Designing an antibody Fv against human PPT2

The target is human lysosomal thioesterase PPT2: SYKPVIVVHGLFDSSYSFRHLLEYINETHPGTVVTVLDLFDGRESLRPLWEQVQGFREAVVPIMAKAPQGVHLICYSQGGLVCRALLSVMDDHNVDSFISLSSPQMGQYGDTDYLKWLFPTSMRSNLYRICYSPWGQEFSICNYWHDPHHDDLYLNASSFLALINGERDHPNATVWRKNFLRVGHLVLIGGPDDGVITPWQSSFFGFYDANETVLEMEEQLVYLRDSFGLKTLLARGAIVRCPMAGISHTAWHSNRTLYETCIEPWLS

The starting Fv, numbered sequentially along each chain: VH: QVQLVQSGAEVKKPGSSVKVSCKASGGTFSNYAISWVRQAPGQGLEYLGYIIPEYGTANYNEKFKGRVTITADKSTSTAYMELSSLRSEDTAVYYCARGRSWFDSTPYYMDVWGQGTMVTVSS VL: DVVMTQSPLSLPVTLGQPASISCRSSQSLVHSDGNTYLYWFQQRPGQSPRRLIYKVSNRDSGVPDRFSGSGSGTDFTLKISRVEAEDVGVYYCMQGTYWPPTFGQGTKLEIK

Modelled complex:
Amino acid sequence: SYKPVIVVHGLFDSSYSFRHLLEYINETHPGTVVTVLDLFDGRESLRPLWEQVQGFREAVVPIMAKAPQGVHLICYSQGGLVCRALLSVMDDHNVDSFISLSSPQMGQYGDTDYLKWLFPTSMRSNLYRICYSPWGQEFSICNYWHDPHHDDLYLNASSFLALINGERDHPNATVWRKNFLRVGHLVLIGGPDDGVITPWQSSFFGFYDANETVLEMEEQLVYLRDSFGLKTLLARGAIVRCPMAGISHTAWHSNRTLYETCIEPWLS
Amino acid sequence: QVQLVQSGAEVKKPGSSVKVSCKASGGTFSNYAISWVRQAPGQGLEYLGYIIPEYGTANYNEKFKGRVTITADKSTSTAYMELSSLRSEDTAVYYCARGRSWFDSTPYYMDVWGQGTMVTVSS
Amino acid sequence: DVVMTQSPLSLPVTLGQPASISCRSSQSLVHSDGNTYLYWFQQRPGQSPRRLIYKVSNRDSGVPDRFSGSGSGTDFTLKISRVEAEDVGVYYCMQGTYWPPTFGQGTKLEIK
């Protein structure tokens, strides 16, 4: 039989968004127990990411306990950051495949309609003034806002992303790295036509330098220093990169070709 | 139908404070930001600030910072604007207006307005 | 603050004739998301403002099709193709791209 699958949704999202993904899994892996976690829906997805991590942790513990053979995670958009933090803070997780579906893993530097709900201020070049404050860090979007032109402010103010990336010292960093490395596979999915994740290469641990030139995963300091285990995972053959063009941000979980190519092979 | 109903006219002395209420009905209060705008007699419109009731976060036009406080009570679907240290030039009609929502974040939006509250400051 | 300048400030118009109101901003109103957040409001005598146009050219529900908005960057226009008696009032443009939102001075439309 197939390992259970746990699905974690993104910003302003809900469990209904995954109905097509559930159909695809049922067709190719009949009998698979799939749980789409119904927490922090809609506006609640703006709560601090550490709060979300704690809530999702409480929800996944009983599911993992009932499946000693392991589970898979499929985590969409902002949910991919929640899931990566989960894998770091849980010393008892049994995740085989961590499937990151168009997630801003190295951060976000782009305006979107949902940012305007909180911050109607124009120009992405100014959001650092809000996000890199204690007040701004109370919102999930700011927890992974990454302004390449104010990296020192990011490193000092980020309450989430800089910590889980090992870009700022934390007493638990060694334990978090050890926990994350217990994952069987890290499957990275995204593409150039996403339209929301900026740069889209953030889904593959790429990001802008100070000139807004995209540096790939292997050029990032967090990779080179192996801060949270990316270099170790790659050397182990555990990282799968599955880019696909032509898919918009809201279509990743409803595209059959994407599912068959990038997700299905990892749902053992 | 969303409606915004404001409290009644007020006459105040210089140096005192006024608190204007704005009660929303016919919709979900916590889905929207609420803006405050004023208009002195025979004058144009001037933006005071907004609140996002769901989070209790407010932002104020710097011209009024220190004198204006905008709050909301989700349980009664009511937003409040309080202006302190009143001066004669604060005599104006004060309006609340429905702003952006979490599902349509068009900045400021202001598609629904309250009826206005006349505040007169005289000695 | 972004300064919004309307012209004319007073606009007497003969019934049935077209009217045109100009609004100019002190800087481009193109938001970093590519949209332009320029609004037009109508305030009839003794009433609250009413939104007519949002995002430069989008008519609000219930606004007659004789009203149209146009423009880009820093220069915007509200046109009334055929003025009716009910159109008497003051018209304001407002920008919502930059904090704080700011209004033009208003254009008083009157029937000759």
């Amino acid at each position: 039989s197939y390992k259970p699958v746990i699905v974690v949704h993104g910003l302003f999202d809900s469990s209904y968004s995954f109905r097509h993904l559930l159909e695809y899994i049922n067709e190719t892996h009949p009998g698979t127990v799939v749980t789409v976690l119904d927490l922090f829906d809609g506006r609640e997805s703006l709560r601090p990411l550490w709060e979300q991590v704690q809530g999702f942790r409480e929800a996944v513990v009983p599911i993992m306990a009932k499946a000693p053979q392991g589970v898979h995670l499929i985590c969409y958009s902002q949910g991919g950051l929640v899931c990566r933090a989960l894998l770091s803070v849980m010393d008892d997780h049994n995740v085989d495949s961590f499937i990151s579906l168009s997630s801003p893993q190295m951060g976000q530097y782009g305006d979107t309609d949902y940012l305007k709900w909180l911050f109607p201020t124009s120009m992405r070049s100014n959001l650092y003034r809000i996000c890199y404050s204690p007040w701004g860090q109370e919102f999930s979007i700011c927890n992974y806002w990454h302004d390449p032109h104010h990296d020192d402010l990011y490193l000092n103010a980020s309450s989430f992303l800089a910590l889980i990336n090992g870009e700022r010292d934390h007493p638990n960093a060694t334990v978090w790295r050890k926990n994350f490395l217990r994952v069987g596979h890290l499957v990275l999915i995204g593409g150039p036509d996403d339209g929301v994740i900026t740069p889209w290469q953030s889904s593959f641990f790429g990001f802008y330098d100070a000139n807004e030139t995209v540096l790939e995963m292997e050029e990032q300091l967090v990779y080179l220093r192996d801060s949270f285990g990316l270099k170790t995972l790659l050397a182990r053959g555990a990282i799968v990169r599955c880019p696909m063009a032509g898919i918009s941000h809201t279509a990743w979980h409803s595209n059959r070709t994407l599912y068959e190519t990038c997700i299905e092979p990892w749902l053992s | 139908q969303v409606q915004l109903v404001q409290s009644g006219a007020e006459v105040k002395k210089p140096g005192s404070s006024v608190k204007v209420s704005c009660k929303a009905s016919g919709g979900t209060f916590s889905n929207y930001a609420i803006s405050w705008v004023r208009q002195a007699p025979g004058q144009g419109l001037e933006y005071l600030g907004y609140i996002i009731p769901e989070y209790g976060t407010a932002n104020y036009n710097e011209k009024f910072k220190g004198r204006v406080t905008i709050t909301a009570d989700k349980s009664t679907s009511t937003a409040y604007m309080e202006l302190s240290s009143l001066r004669s030039e604060d005599t104006a009609v004060y309006y609340c207006a429905r702003g952006r929502s979490w599902f349509d974040s068009t900045p400021y939006y202001m598609d629904v307005w309250g009826q206005g509250t006349m505040v007169t400051v005289s000695s | 603050d972004v300064v919004m300048t309307q012209s004319p400030l007073s606009l007497p118009v003969t019934l049935g004739q077209p009217a045109s109101i100009s609004c100019r901003s002190s800087q481009s109103l193109v938001h970093s998301d590519g949209n332009t957040y320029l609004y037009w409001f109508q305030q009839r005598p003794g009433q609250s403002p009413r939104r007519l146009i949002y995002k430069v050219s989008n008519r609000d529900s219930g606004v007659p099709d004789r009203f149209s908005g146009s423009g880009s960057g820093t220069d915007f226009t509200l046109k009334i193709s055929r003025v009716e008696a009910e159109d008497v009032g003051v018209y304001y443009c407002m920008q919502g791209t930059y904090w704080p939102p700011t209004f033009g001075q208003g254009t008083k439309l009157e029937i000759k």

All structures and binding outcomes here come from computation, and none has been measured.

What does heavy-chain Asn59His, in CDR-H2, do for the starting design? Computed binding stays just as poor. Neither version settles into a reliable position on PPT2, so there are no contacts to compare, and Asn59 stays.

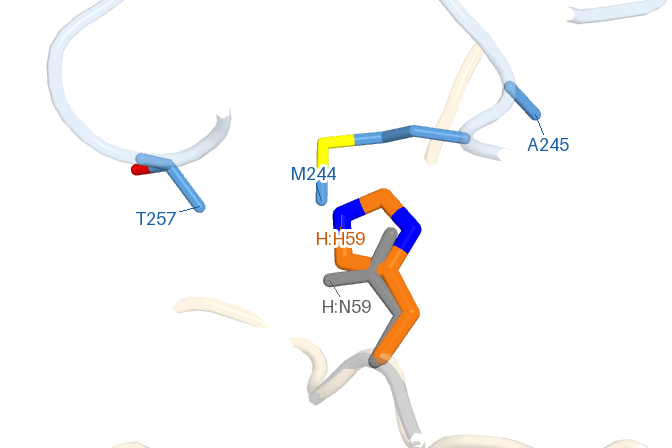
Heavy-chain Asn59His, with the old binder overlaid on the new pose, shows the old side chain in gray, the new in orange, and target Met244, Ala245 and Thr257 in blue. These views use one predicted model apiece and draw its polar contacts as dashes; the text follows the consensus of the predictions, so the two can differ.

How about heavy-chain Ser105Tyr, in CDR-H3? Computed binding goes up sharply, making this mutant the best design so far. The antibody now has a defined pose, yet Tyr105 makes no lasting contact with PPT2. The larger side chain may influence the loop's shape, but its contacts do not explain the gain.

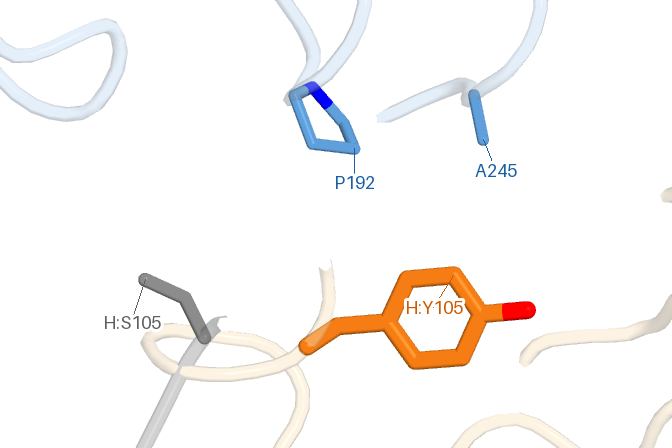
Heavy-chain Ser105Tyr is shown with target Pro192 and Ala245, the old binder overlaid on the new pose.

What happens if we add heavy-chain Asn59Thr + Phe103His? Computed binding goes far down, and both replacements are dropped. Asn59 was hydrogen-bonded to the backbone of target Ala245. Phe103, in CDR-H3, bonded through its backbone to target Gln201 and lay against Gln201, Phe204 and Glu216. The mutant has no dependable pose. Threonine may be too short, or histidine too polar, but the effects cannot be separated.

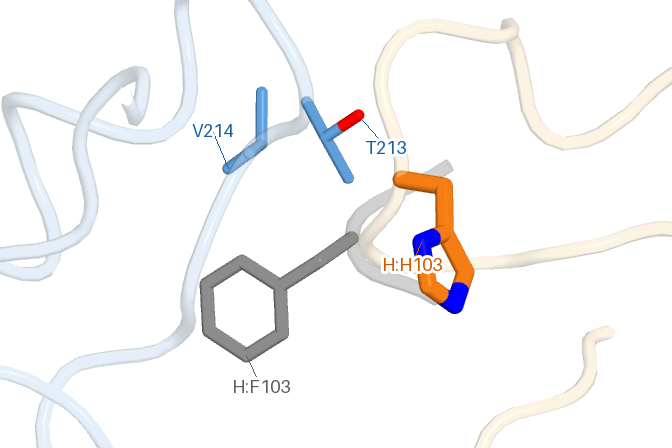
Heavy-chain Phe103His appears with target Thr213 and Val214, the old binder superimposed on the new pose.

And heavy-chain Thr57Leu with light-chain His31Trp + Ser32Trp + Gly96Asn? Computed binding falls steeply, so none is kept. In CDR-H2, Thr57 rested against target Cys242 and Pro243, hydrogen-bonding to the latter's backbone. In CDR-L1, Ser32 bonded to target Thr198 and His31 grazed Pro192, while Gly96 in CDR-L3 brushed Asp193. The pose is now uncertain, perhaps because bulky side chains fit poorly where small polar ones sat.

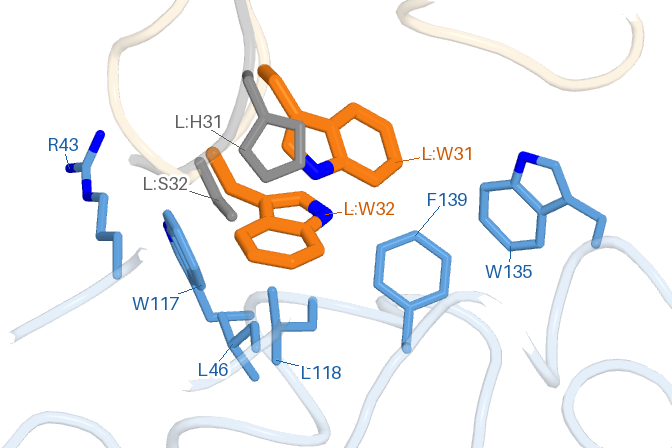
Light-chain His31Trp + Ser32Trp is drawn with target Arg43, Leu46, Trp117, Leu118, Trp135 and Phe139, the old binder overlaid on the new pose.

Where does heavy-chain Arg100Ser + Ser101Lys + Tyr105Ser, together with light-chain Pro101Tyr, take us? Computed binding goes up, and all four replacements carry forward. In CDR-L3, where proline made no steady contact, Tyr101 lies against target Asp193 and hydrogen-bonds to it. In CDR-H3, positions 100 and 101 remain unengaged, the restored Ser105 skims target Gln201, and Tyr108 takes over from Thr106 against target Pro192. The new bond may help, although nothing isolates it. Evidently the pose can survive without Tyr105 here.

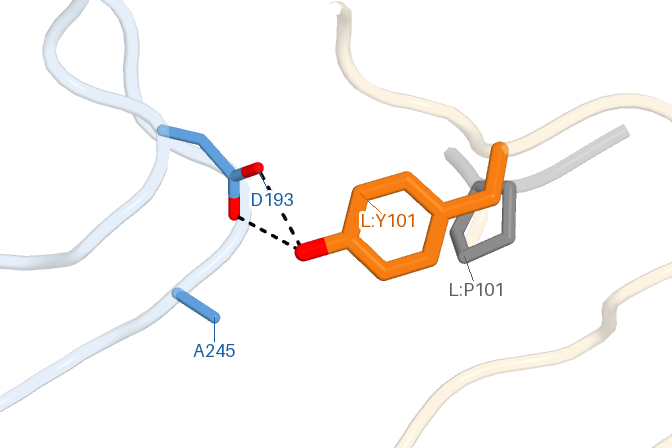
Light-chain Pro101Tyr is shown with target Asp193 and Ala245.

What would you expect from heavy-chain Phe103Leu with light-chain Tyr101Pro? Computed binding probably goes down, and the best design so far stands. Leu103 keeps the backbone bond to target Gln201 but leans on Trp200, whereas phenylalanine met Glu216. Proline gives up the bond to target Asp193. Either change could contribute.

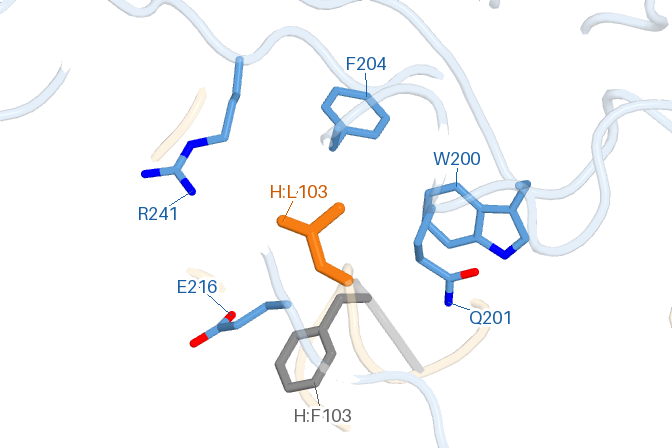
Heavy-chain Phe103Leu appears among target Trp200, Gln201, Phe204, Glu216 and Arg241.

What if light-chain Tyr101Pro is paired with heavy-chain Asn59Tyr instead? Computed binding drops a long way, and the mutant is set aside. Asn59 was hydrogen-bonded to the backbone of target Ala245 and Gly246, and Tyr101 to Asp193, but now no reliable pose emerges. Since the preceding mutant held its pose with the same proline, suspicion falls on Tyr59, whose ring may not fit where a small amide did.

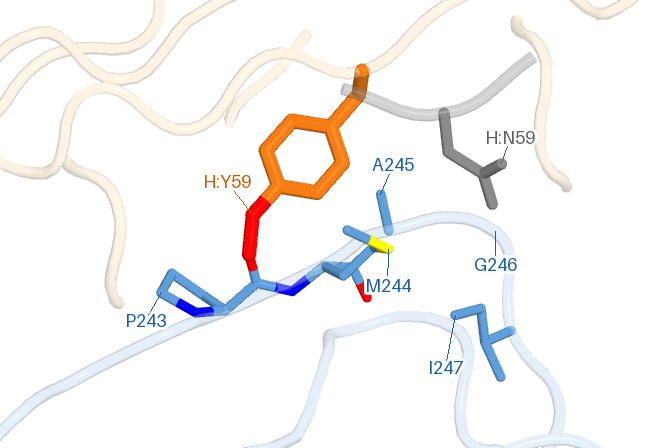
Heavy-chain Asn59Tyr is drawn with the target stretch from Pro243 to Ile247.

How does light-chain Tyr101Pro fare alongside heavy-chain Tyr109Ala + Met110Phe + Val112Ile? Computed binding goes up, and this becomes the best design so far. These CDR-H3 positions have no steady hold on PPT2 before or after. Light-chain Tyr101's bond to target Asp193 disappears, but heavy-chain Tyr108 now bonds to that carboxylate, leaving target Pro192 and Ala245. Light-chain Trp99 gains contact with Ala245, while heavy-chain Thr57 loses target Met244. One tyrosine may be standing in for another, though no single replacement earns the credit.

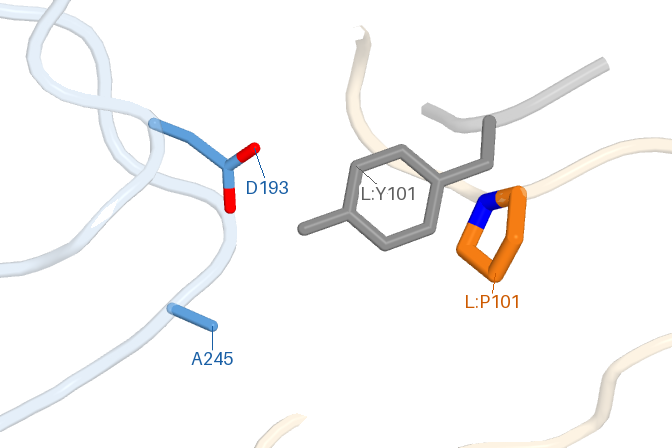
Light-chain Tyr101Pro is shown with target Asp193 and Ala245.

What comes of heavy-chain Ala58Met + Phe103Thr + Thr106Phe + Pro107Gln with light-chain Trp99Tyr? Computed binding goes down, and the set is discarded. Much looks attractive: Phe106 spreads over target Pro192, Trp200 and Pro243 through Ala245, Thr103 hydrogen-bonds to target Glu216, and heavy-chain Lys101 forms a salt bridge there. Positions 58 and 107 keep their partners. However, position 103 no longer nestles against target Gln201 and Val214, and Tyr99 retains Gly246 but loses Asp193 and Ala245. Those lost aromatic contacts may outweigh the additions.

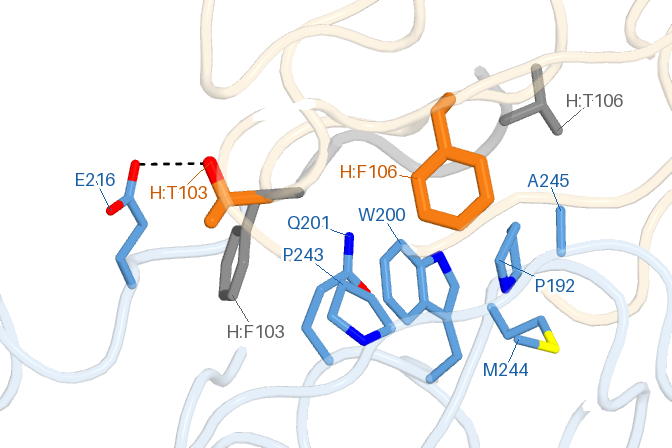
Heavy-chain Phe103Thr + Thr106Phe appears with target Pro192, Trp200, Gln201, Glu216, Pro243, Met244 and Ala245.

Which way does heavy-chain Tyr55Trp + Phe103Asn with light-chain Asp33Tyr move computed binding? Far down, so nothing carries forward. Tyr55, in CDR-H2, lay against target Arg241 and Pro243, Phe103 covered Gln201, Val214 and Glu216, and Asp33, in CDR-L1, lightly touched Arg124, Thr198 and Tyr208. The mutant cannot be placed reliably. Losing Phe103 is a plausible cause, but so is the added bulk elsewhere.

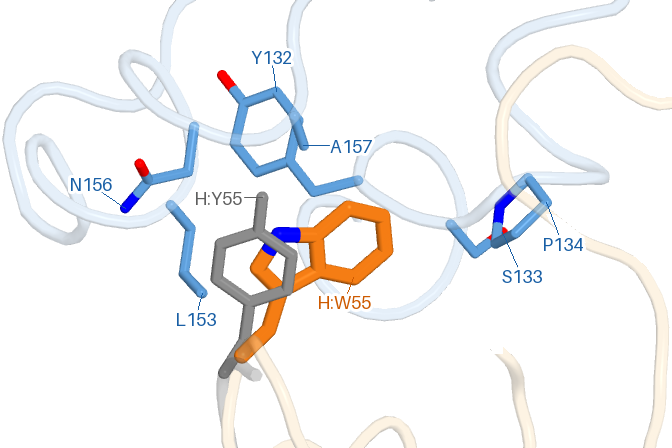
Heavy-chain Tyr55Trp is drawn with target Tyr132, Ser133, Pro134, Leu153, Asn156 and Ala157, the old binder superimposed on the new pose.

What about heavy-chain Lys101Arg + Ala109Tyr + Phe110Met + Ile112Val with light-chain Tyr98Arg? Computed binding rises, and all five are adopted. Arg101 forms a salt bridge with target Glu216, where lysine had no steady partner. Arginine's broad, charged tip suits a carboxylate and may explain part of the gain. Positions 109, 110 and 112 regain their starting residues without engaging PPT2, heavy-chain Tyr108 recovers target Ala245, and light-chain position 98 still only grazes Asp193.

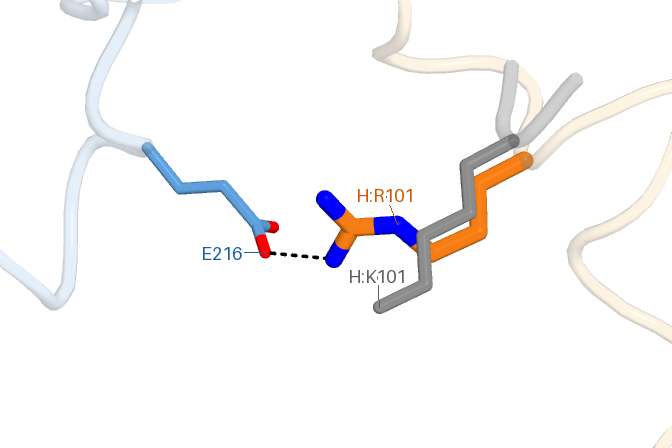
Heavy-chain Lys101Arg is shown with target Glu216.

Does heavy-chain Ser105Trp change the picture? Computed binding is about level, so serine stays. Serine brushed target Pro192, Trp200 and Gln201, whereas tryptophan presses against Pro192, Trp200 and Ala245. Meanwhile heavy-chain Ile52 loses target Pro243, heavy-chain Pro107 loses Pro192, and heavy-chain Thr57 trades Cys242 for Met244. Gains and losses appear to cancel.

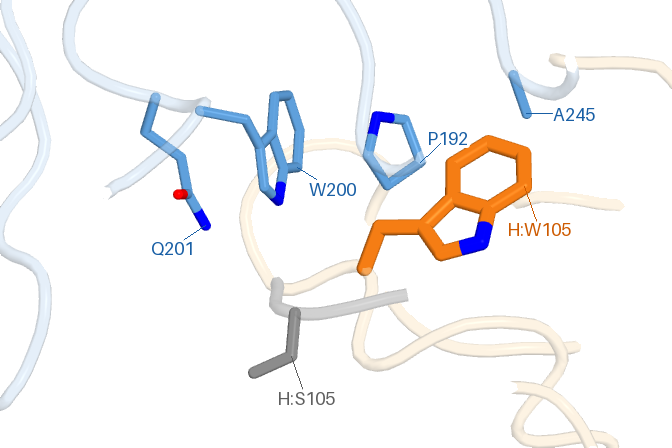
Heavy-chain Ser105Trp appears with target Pro192, Trp200, Gln201 and Ala245.

What follows from heavy-chain Arg101Lys with light-chain Arg98Tyr + Pro101Leu? Computed binding goes down heavily, and the mutant is rejected. The salt bridge to target Glu216 vanishes, as does position 98's slight touch on Asp193, and leucine, like proline, finds no steady partner. Lys101 and Tyr98 both served in earlier leading designs, so leucine may add an indirect cost that the contacts do not show.

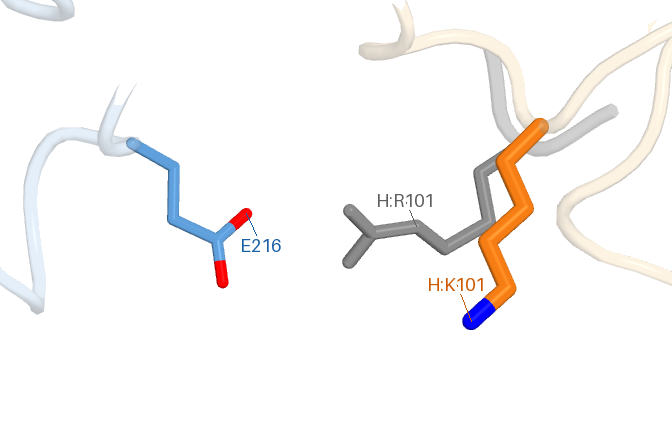
Heavy-chain Arg101Lys is drawn with target Glu216.

And heavy-chain Arg101Asn alone? Computed binding probably goes down, so arginine remains. Short, neutral asparagine cannot form the salt bridge to target Glu216, and heavy-chain Ile52, Pro107 and Tyr108 slip away from target Pro243, Pro192 and Ala245, respectively. This tentatively supports a role for the bridge.

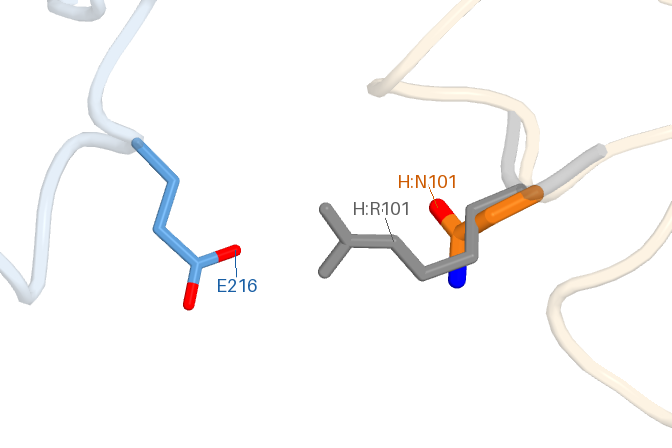
Heavy-chain Arg101Asn is shown with target Glu216.

The best design overall carries heavy-chain Arg100Ser + Ser101Arg and light-chain Tyr98Arg, with computed binding far above the start and a confidently predicted interface: VH: QVQLVQSGAEVKKPGSSVKVSCKASGGTFSNYAISWVRQAPGQGLEYLGYIIPEYGTANYNEKFKGRVTITADKSTSTAYMELSSLRSEDTAVYYCARGSRWFDSTPYYMDVWGQGTMVTVSS VL: DVVMTQSPLSLPVTLGQPASISCRSSQSLVHSDGNTYLYWFQQRPGQSPRRLIYKVSNRDSGVPDRFSGSGSGTDFTLKISRVEAEDVGVYYCMQGTRWPPTFGQGTKLEIK

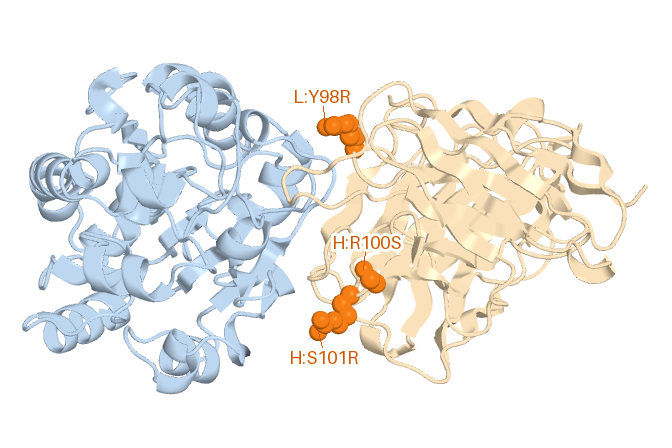
The whole final complex shows PPT2 in pale blue, the Fv in pale orange, and side chains that differ from the start as orange spheres.

So what does PPT2 want from a binder? In heavy-chain CDR-H3, the predictions favor aromatic side chains beside a positive charge: Trp102 against target Trp200, Phe204, Arg241 and Pro243, Phe103 against Gln201 and Val214 through Glu216, and Arg101 paired with Glu216. In CDR-H2, they favor small polar Thr57 and Asn59, along with Tyr50, bonding to the target backbone at Pro243 and Ala245, while Ile52 and Tyr55 cover Pro243. Target Asp193 takes hydrogen bonds from heavy-chain Tyr108 and the backbone of light-chain Trp99, with light-chain His31 and Ser32 meeting the same target loop.

The predictions argue against replacing heavy-chain Phe103 or putting bulk at heavy-chain 57 and 59 or in CDR-L1, although that evidence comes from combined replacements. They also give no reason to chase extra contact through large rings at heavy-chain 105 or 106 when established contacts are lost in the exchange.